Designing a minibinder against an ABC transporter ATPase

The target is an ABC transporter ATPase from an unclassified member of the Flavobacteriaceae, and the sequence here may be just one domain. Its binding site spans helices, strands and loops, mixing hydrophobic side chains with charged ones.

Target sequence: MVVPFSQLPDHSRIWIYPSSRRFTDSEMVQLQSDIEQFLTDWTAHGASLSAGYCIPHQQFIVFSLDEANQQATGCSIDKSVHFIQALEQSLSVRLLDKMNVHYSQDGTIQVVDLKVFKKMSKSGQVLPSTTVFNHLVTTKAEFESHWETSADQSWHSRYF

Starting binder, 71 residues: QSSAKKARRRMYLSIGLSIYRLFRRGGRSVYKGFKEEDVEELVDVYFDDDDDIDEETASSFFDFLIKLLEQ

Modelled complex:
């Protein structure tokens, strides 16, 4: 069943799909409807499966699933990726690109390729204190503590 | 020494490609946002151009790659 994201326990699994751009307000309404329907269907076959979502900054699609009683299967993970691919087509965005970095500068979220971020760190255009988004977090506890963090507190620290 | 560094880098790329192929082969998951040629780009980005890559640094890269693929 679908529950509010805040009600999922700390051990819940996290998937993050970073968008190549910020979603519009009308896109947010559509996303919320489509994601609620998807999560409803996604949890329909799992006994005691609870799922939730959030869309921080109108730019990151985050799913969470309580796996305490039943783990997500490879088949169910395939279905979630297919849903995200359908969103990419309908919204004309990238959500599955693993070769970019999201970071905050001057109150706005920037998206650059990994190689560009490396060059920016070497030239001082981004700093160890720069806010980055660590998409490698896997639990809700890690998401709440380590996802939006300074570059020196995440894997990005290797570039400084 | 330059040829030894290139050989080690090629070896780590080969291992990284093997890891990628295991995820592709073993899963019903679709990794369409991550392509085989992206593994070579990750090697280039993760390591400095002329660094001699030791075993510990290579292990950290493989852990990083696995985490990306598990997304």
């Amino acid at each position: 069943m679908v529950v509010p994201f805040s009600q999922l326990p700390d051990h819940s699994r996290i998937w993050i799909y970073p968008s190549s751009r910020r979603f519009t307000d009308s896109e947010m309404v559509q996303l919320q409807s489509d994601i609620e329907q998807f999560l409803t269907d996604w949890t329909a076959h799992g006994a005691s499966l609870s799922a939730g979502y959030c869309i921080p900054h109108q730019q990151f699609i985050v799913f969470s699933l309580d796996e305490a009683n039943q783990q997500a299967t490879g088949c169910s993970i395939d279905k979630s990726v297919h849903f995200i691919q359908a969103l990419e087509q309908s919204l004309s965005v990238r959500l599955l690109d693993k070769m970019n970095v999201h970071y905050s500068q001057d109150g706005t979220i920037q998206v650059v390729d990994l190689k560009v971020f490396k060059k920016m760190s070497k030239s001082g255009q981004v700093l160890p204190s720069t806010t980055v988004f660590n998409h490698l977090v896997t639990t809700k506890a890690e998401f709440e503590s380590h996802w939006e963090t300074s570059a020196d507190q995440s894997w990005h620290s290797r570039y400084f | 020494q330059s040829s030894a560094k290139k050989a080690r880098r090629r070896m780590y790329l080969s291992i990284g490609l093997s890891i990628y192929r295991l995820f592709r082969r073993g899963g019903r998951s679709v990794y369409k946002g991550f392509k085989e040629e992206d593994v070579e780009e990750l090697v280039d980005v993760y390591f400095d151009d002329d660094d001699d890559i030791d075993e510990e640094t290579a292990s950290s890269f493989f852990d990083f790659l696995i985490k990306l693929l598990e997304q």

All structures and binding effects described here, however plausible, are computed predictions rather than measurements. Each design makes one or more swaps in the parent sequence, meaning the best binder so far, and is compared with it.

Design 1 combines D38P and F47H. Binder D38, in helix 2, rests against target M99, and the backbone of loop residue F47 hydrogen-bonds to target K118. True or false: these swaps strengthen binding.

Result: False; predicted binding gets much weaker, and no reliable complex emerges. Proline may disrupt helix 2, but the two effects cannot be separated.

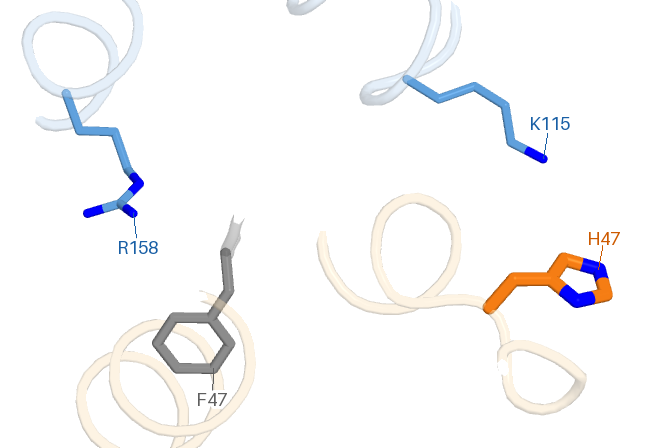
F47H, overlaid on the parent's pose near target K115 and R158, with the old side chain gray, the new one orange and target residues blue. Here and below, any dashes link polar atoms that lie close in one sampled model; some don't hold up in repeat predictions, and the text doesn't count them.

Design 2 makes Q71W at the binder's last residue, where glutamine hydrogen-bonds to the backbone of target H135. Is this variant a weaker or stronger partner?

Result: Apparently neither, by prediction. Tryptophan bonds to the backbone of target I16 and lies against P18, K98 and H135, while binder S29 loses a hydrogen bond to target D78. Gains and losses may cancel, and the parent sequence stays.

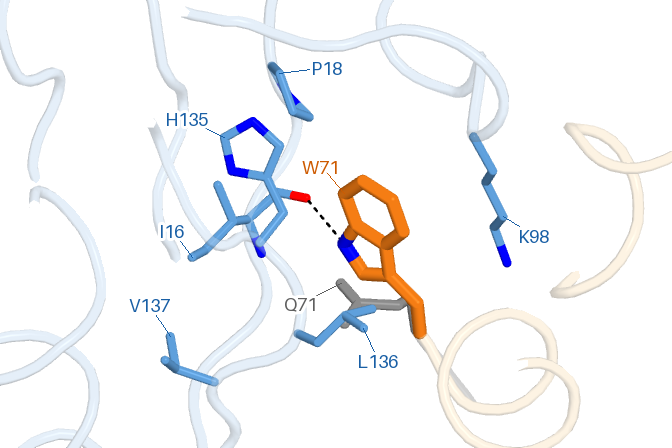
Q71W among target I16, P18, K98 and H135.

Design 3 makes E41R in helix 2, where the glutamate contacts target M99 and K115. Does this make the binder bind better?

Result: Yes, predicted binding goes up, and E41R is kept. Arginine still touches target M99 and forms salt bridges with D97 and D113, suggesting that a positive charge suits this acidic pair. Binder D51 also gains salt bridges to target K118 and K122, although backbone hydrogen bonds to K118 and R158 are lost.

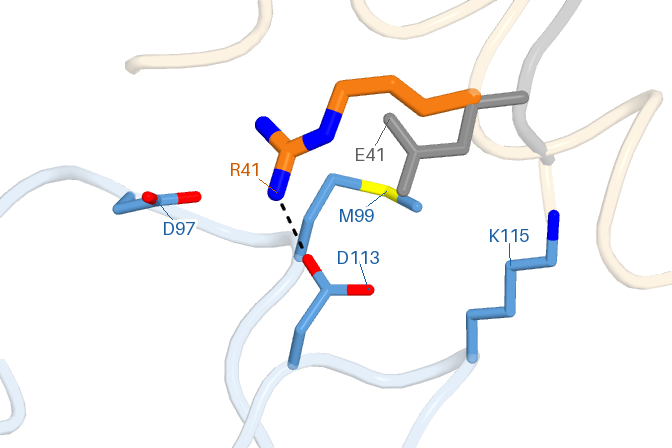
E41R with target D97, M99, D113 and K115.

Design 4 pairs F64Y with Q71E. Binder F64, in helix 3, sits against target L136 and W155. Binder Q71 touches target L136 and hydrogen-bonds to K98 and the H135 backbone. What consequence do the swaps have?

Result: Modelled binding becomes weaker. Tyrosine keeps the ring's contacts, but glutamate loses the hydrogen bonds, perhaps partly because it cannot donate one to a backbone carbonyl. The tyrosine hydroxyl could also carry a cost.

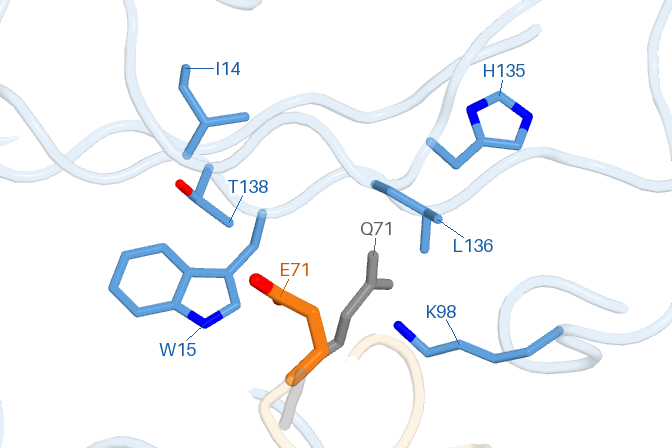
Q71E near target I14, K98, H135 and T138.

Design 5 makes G33S at a loop glycine that only grazes target L96 and K98. True or false: this variant would outperform the parent sequence.

Result: False, the two are predicted to tie, so glycine stays. The small serine settles against target L96, apparently to little effect.

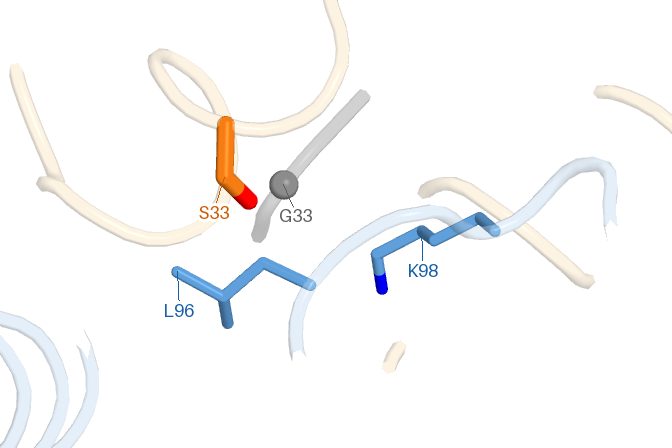
G33S beside target L96 and K98.

Design 6 makes K32R in the same loop, where lysine hardly reaches target V81 and K98. Does binding get worse or better?

Result: Better, the prediction says, and K32R joins the parent sequence. Arginine forms a salt bridge with target D78, hydrogen-bonds to the G74 backbone and lies along I77 and V81. Since the charge is unchanged, its longer reach and broad guanidinium group probably make the difference.

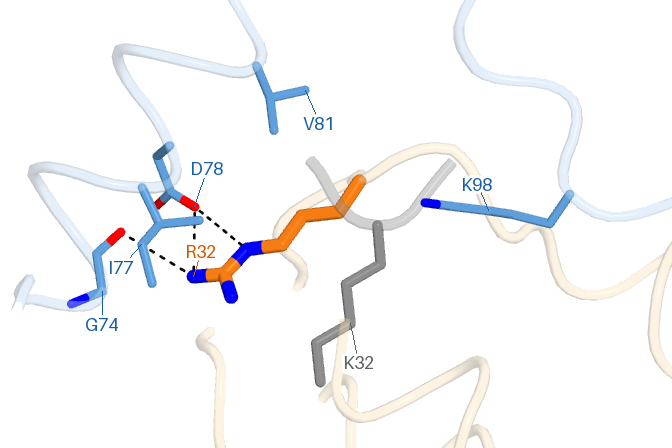
K32R with target G74, I77, D78 and V81.

Design 7 makes L68D in helix 3, where leucine lightly brushes target K98 and L136. True or false: this swap strengthens binding.

Result: False; computed binding is far weaker, and the binder cannot be placed with confidence. Aspartate may be costly beside hydrophobic target L136, or it may destabilize the helix.

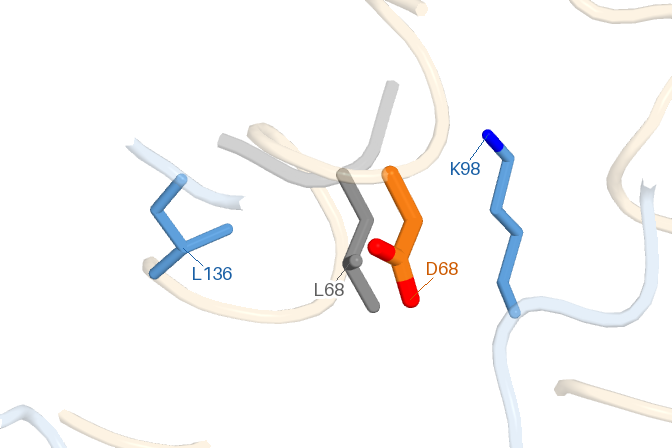
L68D near target K98 and L136.

Design 8 makes Y31N at a loop tyrosine that skims target V81 and Q85. Is the variant a weaker or stronger partner?

Result: Stronger, it appears from the prediction, and Y31N is carried forward. Asparagine meets the same residues just as faintly, so the contacts do not explain the gain.

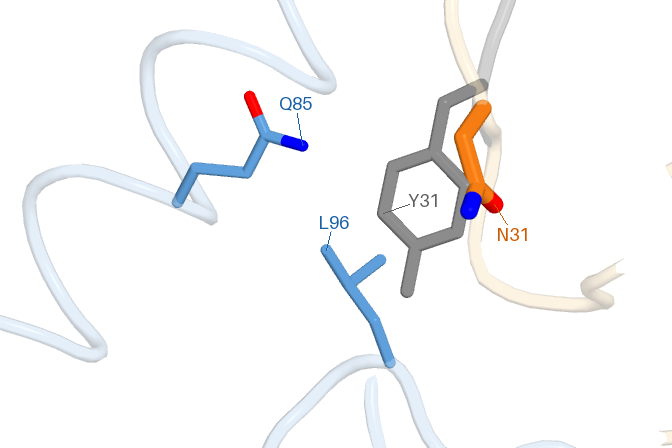
Y31N near target Q85 and L96.

Design 9 makes K67V in helix 3, where lysine leans on target L136. Does the binder now bind better?

Result: No, it is predicted to bind worse. Valine still touches target L136, but binder Q71 loses its hydrogen bonds to target K98 and H135, and binder D38 sits near the like-charged target D97. New bonds from binder Y46 to target R158 and Y159 apparently do not compensate.

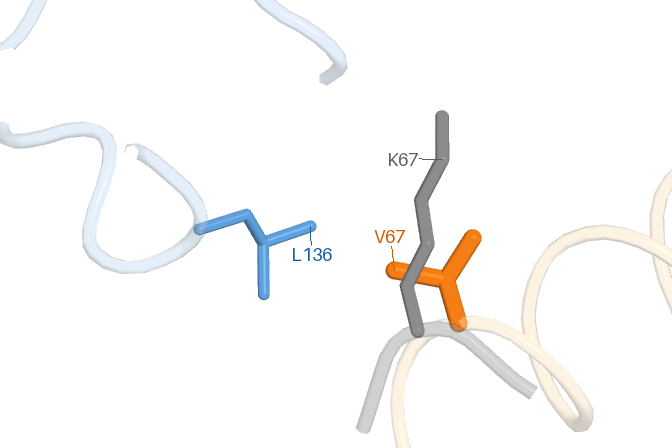
K67V beside target L136.

Design 10 makes T57Q in helix 3, where threonine has marginal contact with target R158. What does this do to binding?

Result: Predicted binding becomes much weaker. Glutamine finds no lasting target partner, while binder D48 gains a salt bridge to target K118. These contacts do not account for so large a drop.

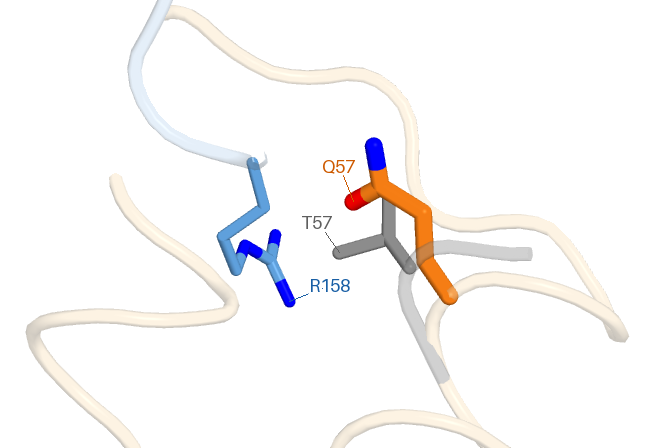
T57Q near target R158.

Design 11 combines the loop swaps R32H and G33N. Binder R32 engages target G74, I77, D78 and V81, while binder G33 grazes target L96, D97 and K98. True or false: this variant would outperform the parent sequence.

Result: False, it is expected to fall far short. Histidine offers only a hydrogen bond to target D78, asparagine meets L96, and binder V30 leaves target D78, V81 and H82. Losing the arginine plausibly hurts, though either swap could be responsible.

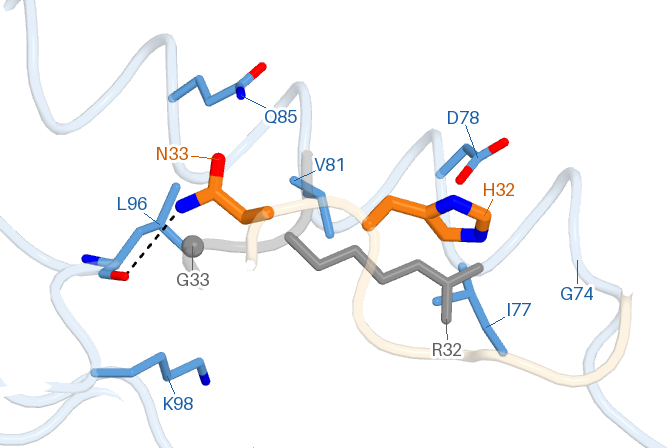
R32H and G33N with target G74, I77, D78, V81 and L96.

Design 12 makes D52P at a loop position with no consistent target contact. Can you tell whether binding gets worse or better?

Result: Most likely neither, as modelled, and the swap is not kept. Proline also stays clear of the target, which probably explains the tolerance.

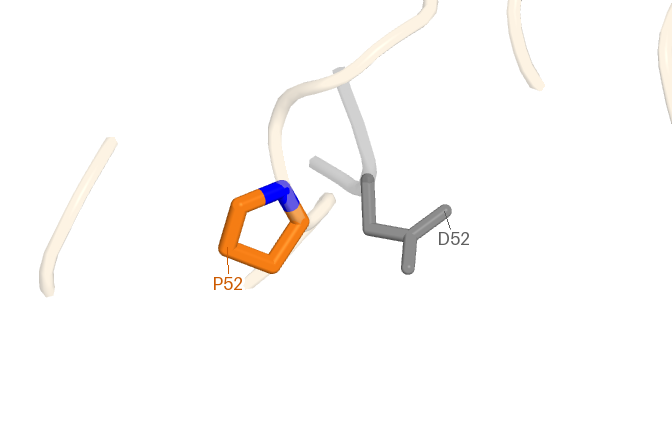
D52P, with no target residue close enough to draw.

Design 13 makes F64S, replacing the helix 3 ring that rests on target L136 and W155. True or false: this strengthens binding.

Result: False; predicted binding gets far weaker. Serine scarcely reaches target L136 and loses W155 altogether. It is probably too small and polar to cover this hydrophobic patch.

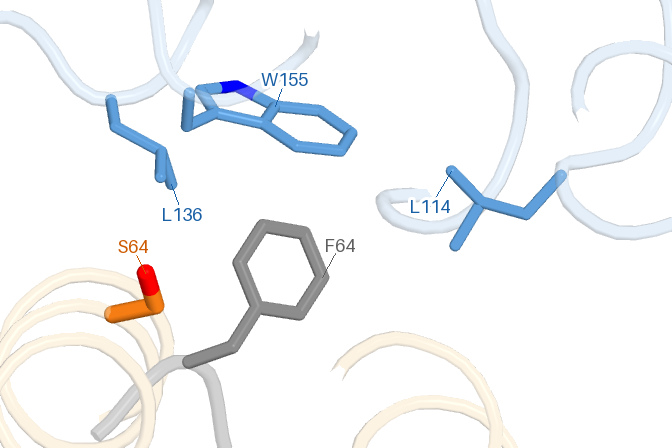
F64S with target L114, L136 and W155.

Design 14 makes L68F at the helix 3 leucine that brushes target K98 and L136. Is this a weaker or stronger partner?

Result: Much weaker, by prediction. Phenylalanine makes fuller contact with both residues, yet binder V30 comes away from target D78, V81 and H82. The bulkier ring may shift how the whole binder sits.

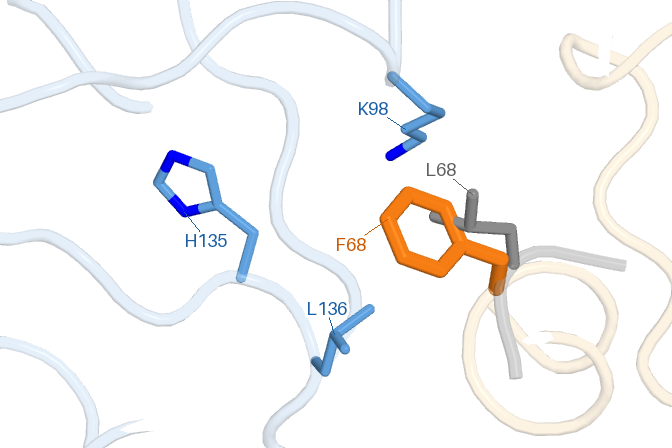
L68F with target K98, H135 and L136.

Design 15 combines D38A and L42E, at two helix 2 positions that both contact target M99. Do they make the binder bind better?

Result: No, computed binding is far worse, with no dependable bound arrangement. Putting a charge in place of leucine beside methionine is a likely cause, although neither swap is tested alone.

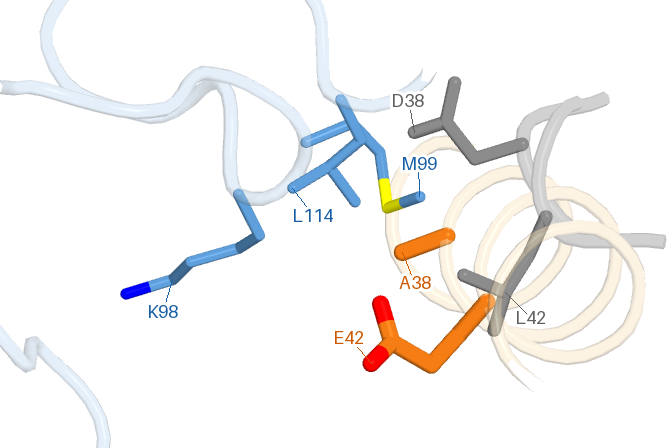
L42E and D38A near target K98, M99 and L114.

Design 16 makes K67M at the helix 3 lysine lying against target L136. What is the consequence for binding?

Result: Modelled binding becomes weaker. Methionine keeps that contact, but as with valine, binder Q71 loses its hydrogen bonds and binder D38 nears target D97. Two differently shaped hydrophobic residues behave alike, suggesting that lysine's charged tip matters.

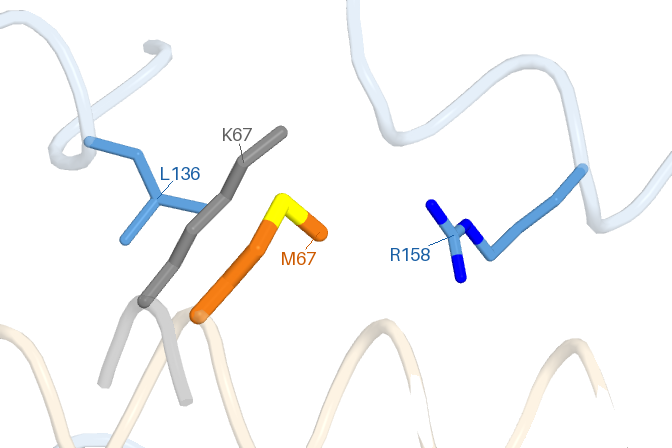
K67M near target L136 and R158.

Design 17 makes D38N at the helix 2 aspartate touching target M99. True or false: this variant would outperform the parent sequence.

Result: False, it is predicted to underperform. Asparagine retains the contact, but binder V30 parts from target D78, V81 and H82. The local contacts do not show why aspartate is preferred.

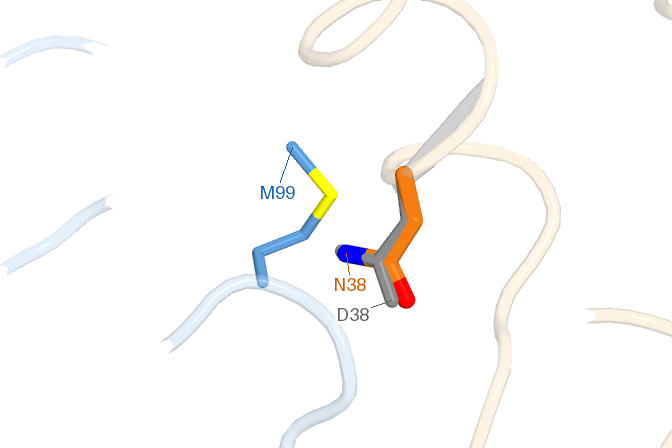
D38N beside target M99.

Design 18 makes G33R at the loop glycine that skims target L96, D97 and K98. Does binding get worse or better?

Result: Far worse, according to the prediction. Arginine rests on target L96, and binder V30 again loses its contacts. Since serine is tolerated here, a large or charged side chain may displace the loop.

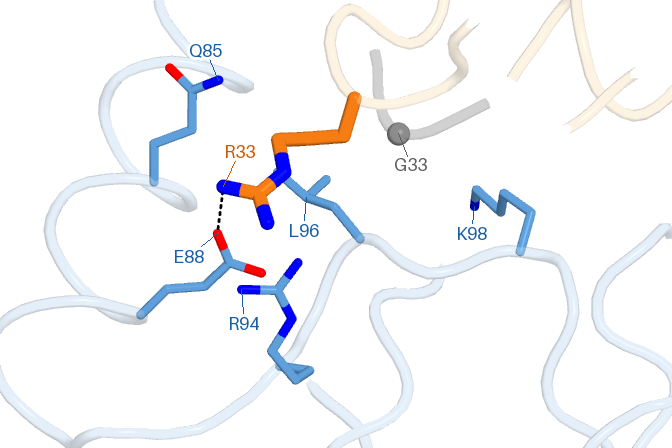
G33R among target Q85, E88, R94, L96 and K98.

Design 19 combines V30G and F64H. Binder V30, in the loop, lies against target D78, V81 and H82, and binder F64 covers target L136 and W155. True or false: these swaps strengthen binding.

Result: True, predicted binding improves, and both are kept. Glycine gives up valine's contacts, while histidine preserves the ring's. Binder L68 settles onto target L136, and the backbones of binder E70 and Q71 hydrogen-bond to target R13 and W15, respectively. A more flexible loop and a smaller ring may let helix 3 seat more closely, but neither swap can be credited alone. The V30 contacts seem dispensable here, so their loss in earlier designs may be a symptom of other shifts.

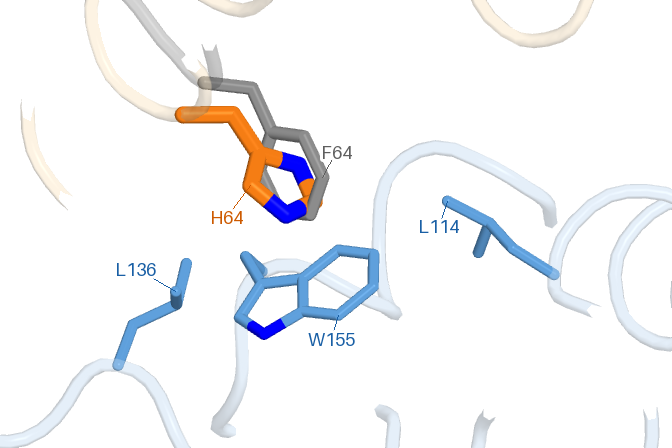
F64H with target L114, L136 and W155.

Design 19 is the best overall. It carries V30G, Y31N, K32R, E41R and F64H, has a confidently modelled interface, and is predicted to bind far better than the starting binder.

Final sequence: QSSAKKARRRMYLSIGLSIYRLFRRGGRSGNRGFKEEDVERLVDVYFDDDDDIDEETASSFFDHLIKLLEQ

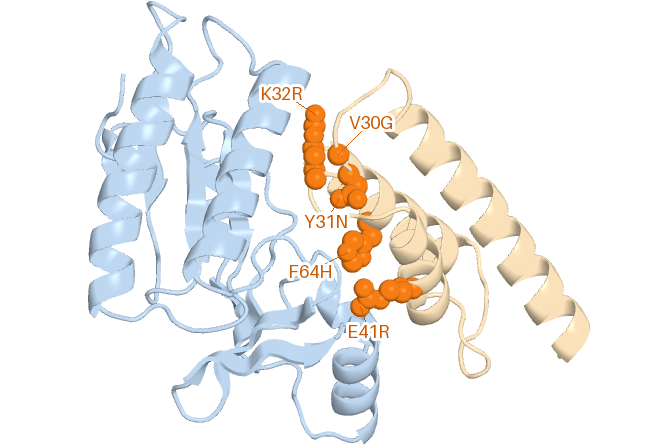
The final complex, with the target pale blue, the binder pale orange and side chains that differ from the start as orange spheres.

Against this target, the predictions favor arginines that reach acidic residues: binder R32 at target D78, and binder R41 at target D113. They also favor covered hydrophobic patches, with binder L42 on target M99, binder V45 on target L114 and Y159, and a ring at binder position 64, phenylalanine or histidine, on target L136 and W155. Binder K67 and L68 flank that last patch, binder Q71 adds hydrogen bonds, and binder D48 and D51 pair with target K118.

Elsewhere in the binder, the predictions favor a small residue at position 33, glycine at 30 together with H64, and, for less clear reasons, N31, D38 and T57, which hydrogen-bonds to target R158 in the final complex. They argue against serine at 64, hydrophobic replacements at 67, aspartate or phenylalanine at 68 and, on the evidence of paired swaps only, proline at 38 or glutamate at 42 or 71.